Mutating a minibinder against a DUF3168 domain-containing protein

The target was a DUF3168 domain-containing protein from Actinomycetes, possibly a single domain of it. Its site comprised a helix, neighbouring strands and adjoining loops, and the binder was a helical protein of 75 residues. All structures and binding outcomes here were computed, not measured.

Target sequence: MSVQQAATALEDALRHVDGARVYRDPAGAVADPPALLVGPPRLTWEGICGGPTSATFVVYVMAAMDERAVSRLWELVPVVAAAIDEHVRDAVVTEANPGVFDAGGNNLPSYELTVEVAL

Starting binder: SVEEYLERAERVLRKRFSDEQTDSIMDEIYRTLERHPSDDEERSIAIIIIGLQWGASEFVDPDDVEKLVKDYLAQ

Folding the sequences together gives this model.
Amino acid sequence: MSVQQAATALEDALRHVDGARVYRDPAGAVADPPALLVGPPRLTWEGICGGPTSATFVVYVMAAMDERAVSRLWELVPVVAAAIDEHVRDAVVTEANPGVFDAGGNNLPSYELTVEVAL
Amino acid sequence: SVEEYLERAERVLRKRFSDEQTDSIMDEIYRTLERHPSDDEERSIAIIIIGLQWGASEFVDPDDVEKLVKDYLAQ
């Protein structure tokens, strides 16, 4: 599987999540929460021959900035992780960390899901 | 001002949390501001509110975080 095929598979998996839209651009994502975005991966080689053998993606899960952000994200993150697990067989969600997503002068409460993909 | 919103956060927190928990949550707010520096007051206040929620979520469930934020915004 190529890096581009892995990224596309993740985006397609995320489109199964009801109640959030998948974006490729950070500015679009912060303007329309709840939003999902696949960040660029870290690539790893196991050996000196061939292409990369794994990719580590960050999937950003963003919620509206209001008093219910924690509640919404704690409901949404497991759903996002389950969608990735169900639809991308070579992917593993290894952790999810709370944070702030910042783009275009806007800030949203977010989770960063670390997703390891076998290439 | 940003300072006024930080003082408000500490005041609201001390009503609901122990001194140790309040200090921990305030530390999270300061760390969040440090990671996302801005000269825009409105943006910095949003970051304080986000940091408040993440810090408080370590000690109470999301419904209690929601109540805390409502009290904070009501002044």

Initially, binder helix 3 lay against target Met65, Val70 and the strands around Val100 and Pro109, while helix 4 met the target between Glu67 and Trp74. This design served as the first running best.

1. The mutations p.Ile49Leu, p.Ile50Ala and p.Glu66Gln were predicted to be strongly deleterious. Both isoleucines had touched target Met65, with Ile50 also reaching Val100 and Asn107 to Pro109, while Glu66 lay against target Glu67 and Arg68. The variant could not be placed reliably and was dropped.

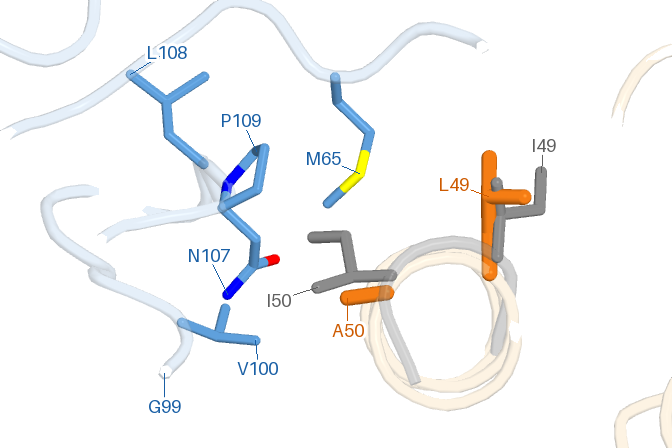
The p.Ile50Ala and p.Ile49Leu sites, with old side chains gray, new ones orange and target residues, including Met65, Val100 and Pro109, blue. Dashes in these pictures mark polar contacts in a single prediction; only those that persist from model to model count as bonds in the text.

2. With p.Ala46Arg and p.Ile47Val, the binder was predicted to bind better. Ala46 had scarcely reached target Met65, whereas the longer arginine rested against it, plausibly covering more nonpolar surface. Val47 kept the contact with target Asn107. Target Asp102 lost its salt bridge to binder Arg43 but gained a hydrogen bond with binder His36. Both mutations were carried forward.

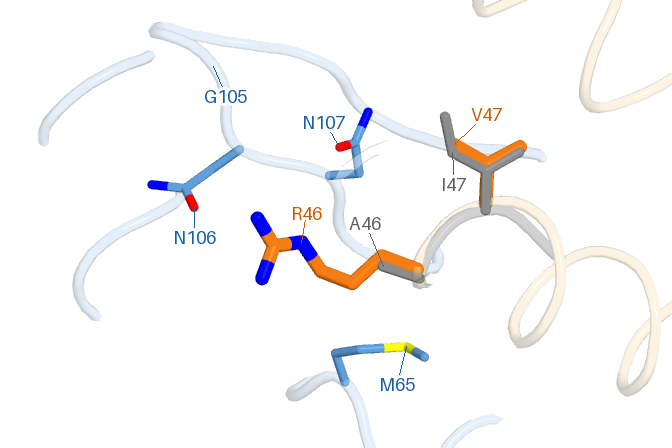
The p.Ala46Arg and p.Ile47Val sites beside target Met65 and Asn107.

3. Combining p.Arg46Met with p.Pro62His was expected to reduce affinity greatly. Pro62, in helix 4, had nestled against target Val70, Ser71 and Trp74, where a larger, polar histidine may fit poorly. No dependable complex emerged to distinguish the two mutations.

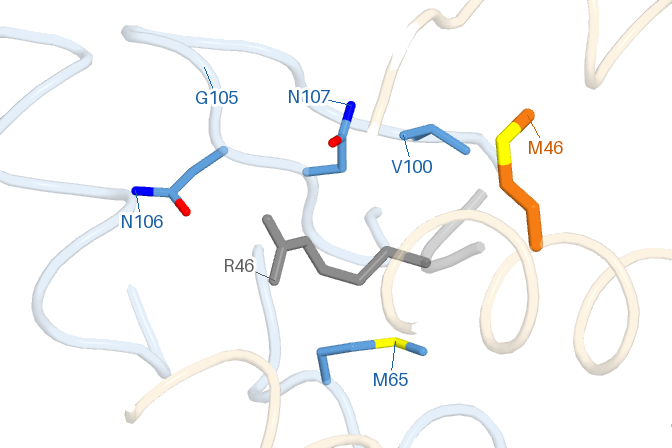
The p.Arg46Met site, overlaid on the earlier pose, near target Met65 and Asn107.

4. The predicted effect of p.Glu4Asp, p.Ile45Glu and p.Gln53Met was positive. Gln53 had hydrogen-bonded to the backbone of target Asp66; methionine instead settled among the nonpolar side chains of target Met65, Ala69 and Val70. Binder positions 4 and 45 made no lasting target contact, so Met53 was the likeliest contributor, although it was not tested alone. All three mutations entered the running best.

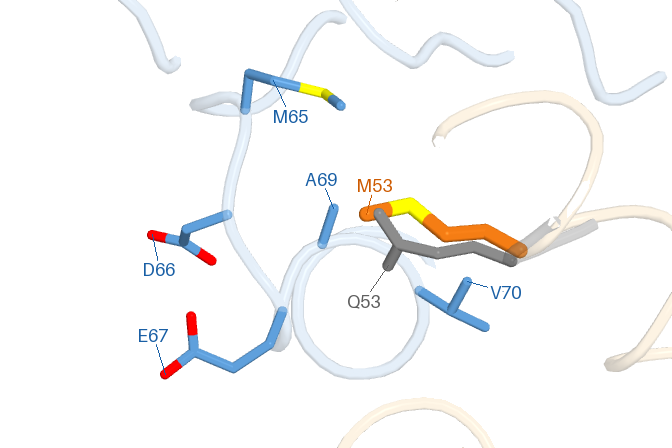
The p.Gln53Met site among target Met65, Asp66, Ala69 and Val70.

5. The variant with p.Arg46Lys, p.Ile50Arg and p.Glu66Pro was far inferior by the score. Its position on the target was uncertain. Arginine may have brought charge into the largely hydrophobic patch around target Val100 and Pro109, and proline may have disturbed binder helix 4.

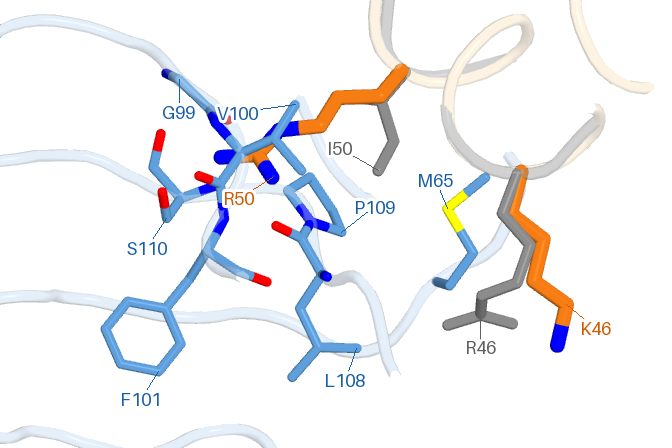
The p.Ile50Arg and p.Arg46Lys sites, overlaid on the earlier pose, near target Met65, Val100 and Pro109.

6. Together, p.Arg46Glu, p.Ile50Val and p.Pro62Thr were predicted to be deleterious. Glu46 gained hydrogen bonds to target Asn107, and Thr62 kept proline's partners. However, the shorter Val50 lost target Asn107 and Leu108, binder Met53 lost target Met65, and binder His36 left target Asp102. The new polar contacts apparently did not repay these losses.

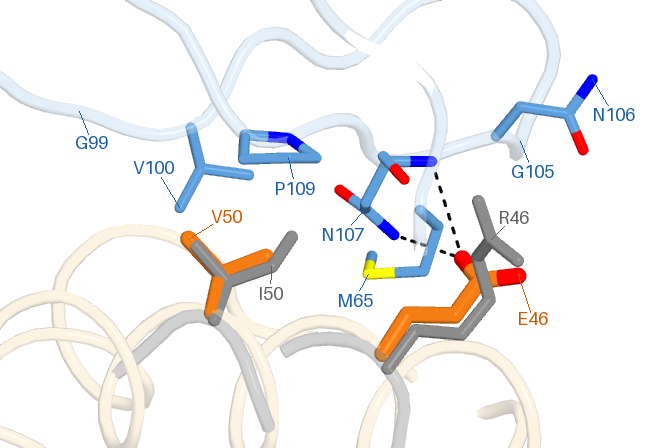
The p.Ile50Val and p.Arg46Glu sites with target Met65, Val100 and Asn107.

7. A binder carrying p.Ile49Pro and p.Glu66Gln was predicted to bind worse. Pro49 only grazed target Met65, which isoleucine had leaned on, and proline's missing backbone hydrogen may have weakened helix 3. Gln66 removed a like-charge pairing with target Glu67 but lost contact with target Arg68.

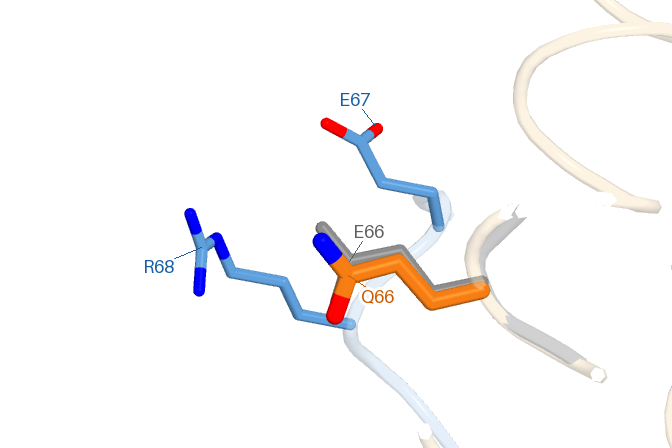
The p.Glu66Gln site beside target Glu67 and Arg68.

8. For p.Arg43Lys, p.Met53Arg and p.Glu66Leu, the predicted effect was strongly negative. Arg43 had hydrogen-bonded to the backbone of target Gly105, and Met53 had occupied a nonpolar niche probably ill suited to a charge. Without a trustworthy model of the complex, the cause remained open.

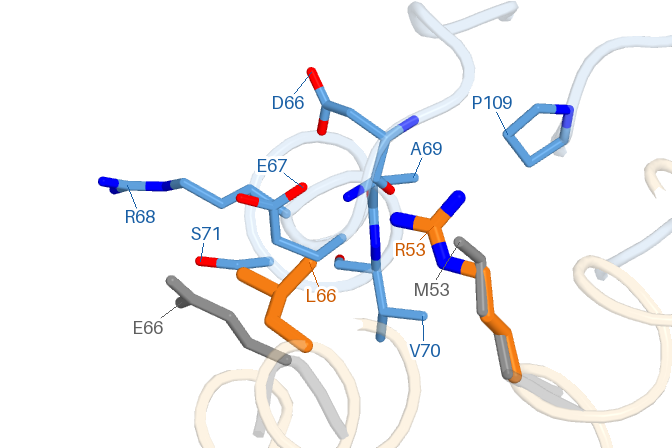
The p.Met53Arg and p.Glu66Leu sites, overlaid on the earlier pose, near target Glu67, Ala69 and Val70.

9. Introducing p.Arg43Ser, p.Met53His and p.Trp54Met was expected to reduce affinity sharply. Trp54 had spanned target Val70, Leu73, Pro98, Gly99 and Tyr111 and hydrogen-bonded to the Gly99 backbone. Methionine offers neither the broad ring nor its hydrogen-bond donor, which may partly explain why no convincing binding mode appeared.

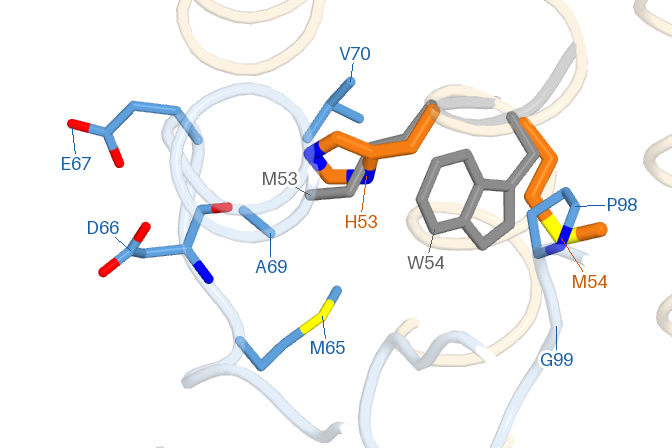
The p.Trp54Met and p.Met53His sites, overlaid on the earlier pose, near target Met65, Val70 and Gly99.

10. The set p.Arg43Leu, p.Ile50Arg and p.Glu66Gln was predicted to be highly deleterious. As in round 5, arginine replaced the isoleucine facing target Val100 and Pro109, and the binder could not be positioned with confidence. The repetition suggested a poor tolerance for bulk or charge there, though other mutations were present both times.

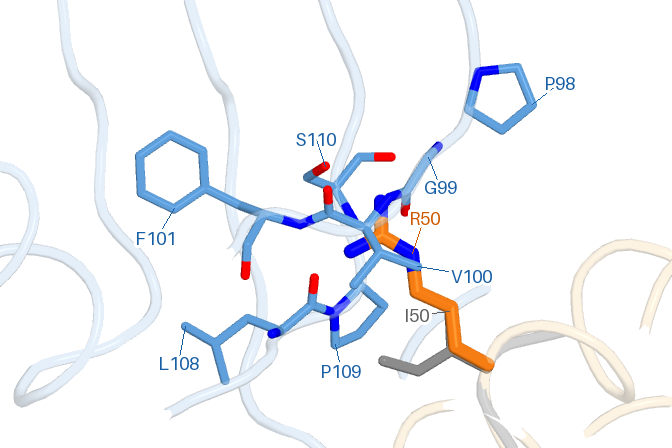
The p.Ile50Arg site, overlaid on the earlier pose, near target Val100 and Pro109.

11. With p.Trp54Thr and p.Glu66Asp, the design was predicted to bind far worse. Its contacts could not be assigned reliably. Aspartate preserved the charge at binder position 66, so suspicion fell mainly on threonine, probably too small to bridge the target's helix and strands as tryptophan had.

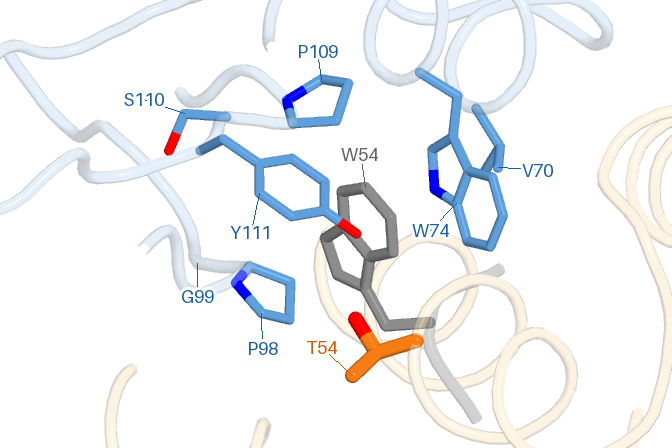
The p.Trp54Thr site with target Val70, Pro98, Gly99 and Tyr111.

12. The pair p.Glu28Phe and p.Ser57Ala was predicted to be neutral. Binder position 28 made no persistent target contact in either form, and alanine gave up only serine's glancing contact with target Val70 and Trp74. Neither mutation was kept.

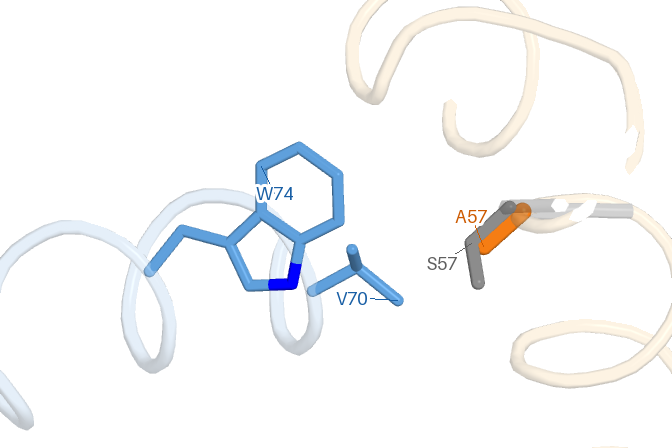
The p.Ser57Ala site near target Val70 and Trp74.

13. The combination of p.Arg43Leu, p.Ile50Val and p.Met53Lys was much inferior by the score. No clear arrangement on the target emerged. Shortening residue 50 while charging residue 53 may have undermined two adjacent hydrophobic contacts with target Met65.

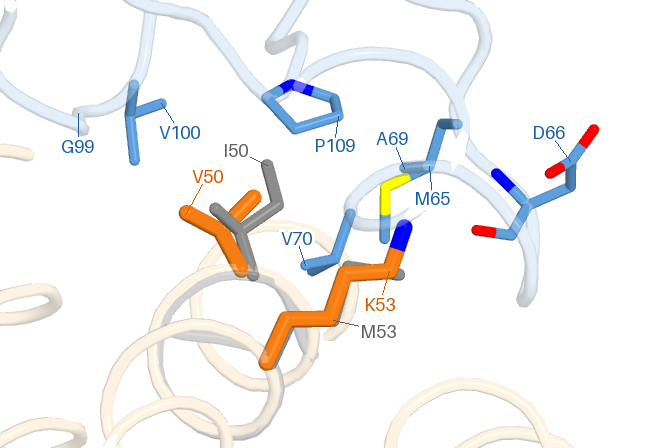
The p.Ile50Val and p.Met53Lys sites, overlaid on the earlier pose, near target Met65, Val70 and Val100.

14. The mutations p.Ser57Asp, p.Glu66Trp and p.Lys70Leu were expected to reduce affinity severely. Binder Glu66 and Lys70 had both met target Glu67, a charged partner for the new hydrophobic residues, while Asp57 would have brought charge near target Val70 and Trp74. Either mismatch was plausible, but the complex was too uncertain to tell.

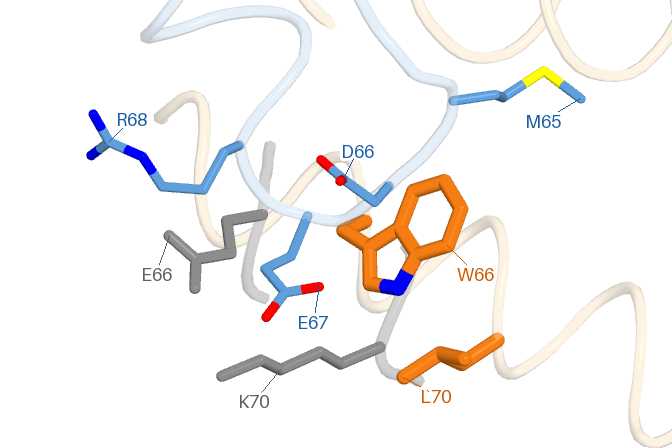
The p.Glu66Trp and p.Lys70Leu sites beside target Glu67 and Arg68.

15. A variant bearing p.Arg43Tyr, p.Ile49Leu and p.Ile50Ala was predicted to bind about as well as the running best. Leu49 still touched target Met65, now the only partner of Ala50. Tyr43 spread across target Asp102 and Gly105 to Asn107, hydrogen-bonding to Asp102 and, through its own backbone, to Asn107. These gains may have offset the smaller residue 50. The variant was not retained.

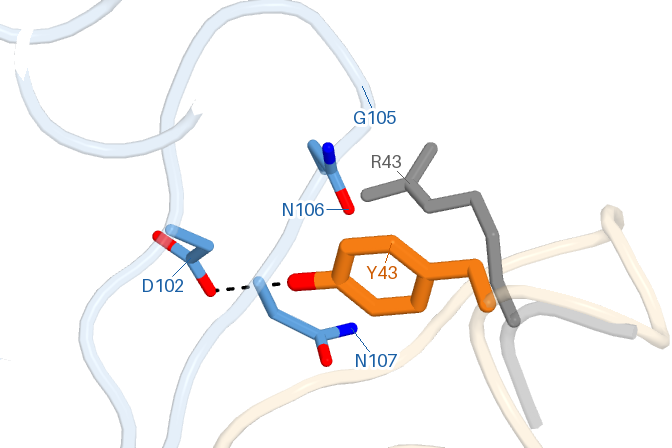
The p.Arg43Tyr site with target Asp102, Gly105, Asn106 and Asn107.

16. The predicted effect of p.Val47Ile with p.Met53Phe was strongly negative. Ile47 merely brushed target Asn107, while Phe53 kept methionine's partners and added target Glu67 and Pro109. The contacts did not explain so large a decline, though a rigid ring may fit less comfortably than flexible methionine.

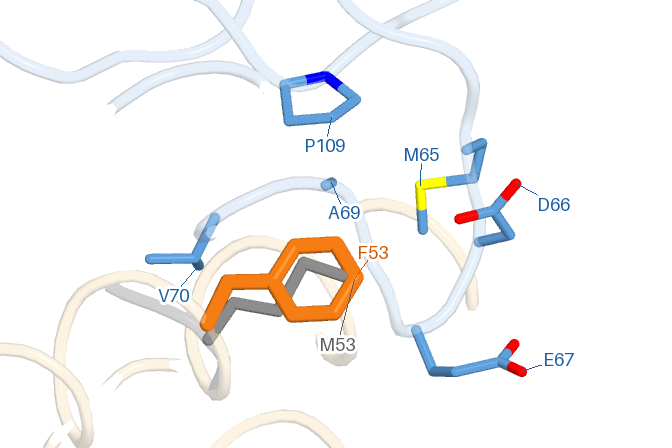
The p.Met53Phe site among target Met65, Glu67, Val70 and Pro109.

17. With p.Val47Leu, p.Val65Trp and p.Glu66Arg, the binder was predicted to bind much worse. Residue 47 switched from target Asn107 to Val100, and binder Trp65 pressed against target Glu67 and Val70. Arg66 exchanged one like-charge neighbour, target Glu67, for another, Arg68. Binder His36 and Pro62 lost target Asp102 and Val70 respectively, suggesting that the added bulk shifted the interface.

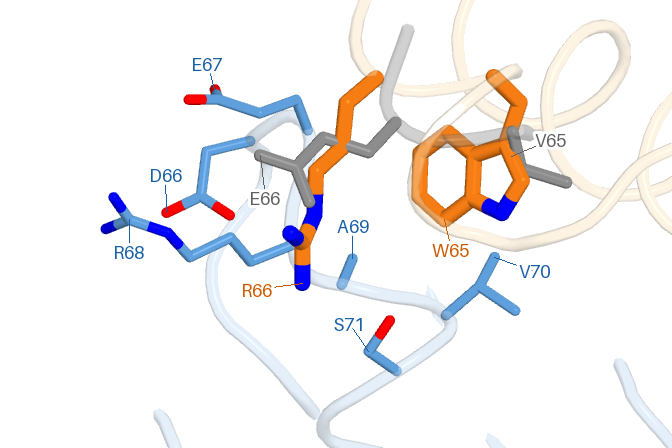
The p.Glu66Arg and p.Val65Trp sites near target Glu67, Arg68 and Val70.

18. Jointly, p.Glu3Gln, p.Arg46Gln and p.Asp61Ser were predicted to be neutral. Binder positions 3 and 61 had no steady partners on the target. Gln46 kept target Met65 and hydrogen-bonded to Asn106 and Asn107, perhaps balancing the contacts lost between binder His36 and target Asp102 and between binder Met53 and target Met65. The running best stood.

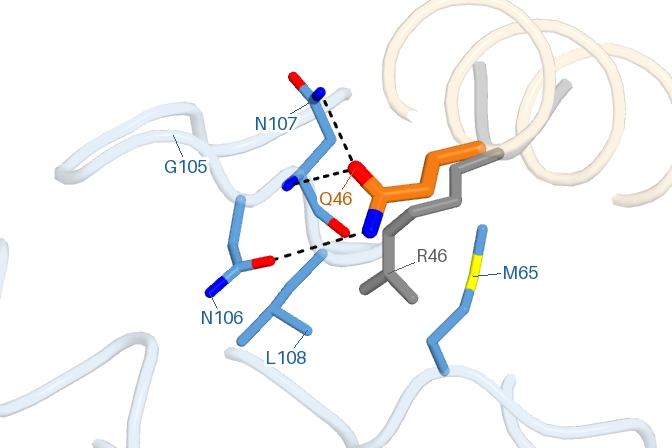
The p.Arg46Gln site with target Met65, Asn106 and Asn107.

The best design overall came from round 4 and carried p.Glu4Asp, p.Ile45Glu, p.Ala46Arg, p.Ile47Val and p.Gln53Met. It was predicted to bind far better than the start, with a confidently modelled interface.

Final binder: SVEDYLERAERVLRKRFSDEQTDSIMDEIYRTLERHPSDDEERSERVIIIGLMWGASEFVDPDDVEKLVKDYLAQ

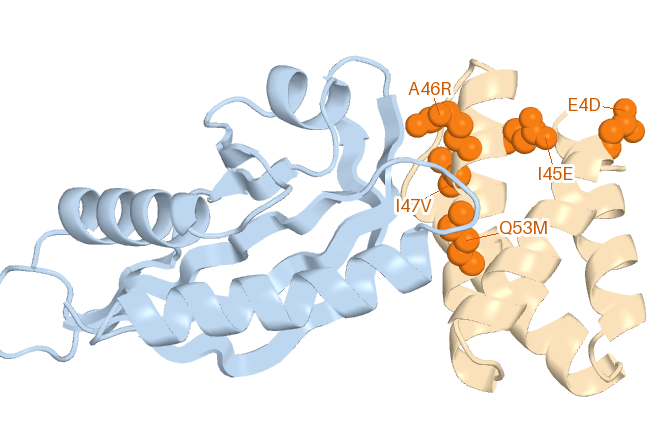
The whole final complex, with the target pale blue, the binder pale orange and side chains differing from the start as orange spheres.

The predictions favored a hydrophobic core on binder helix 3: tryptophan at 54 to bridge the target's helix and strands, flexible methionine at 53, and aliphatic residues at 49 and 50 against target Met65. Isoleucine reached widely at 50, although alanine was tolerated alongside Tyr43 and Leu49. Around this core, they favored a long side chain such as arginine or glutamine at 46, valine at 47, and hydrogen-bonding residues at 36 and 43 facing target Asp102 to Asn107. On helix 4, the favored design kept compact Pro62 against target Trp74, with Glu66 and Lys70 beside target Glu67.

The predictions disfavored variants with arginine at 50, basic or aromatic residues at 53, smaller residues at 54, new prolines within helices, or added bulk on helix 4. Because every round combined mutations, each of these single-position preferences remained an inference.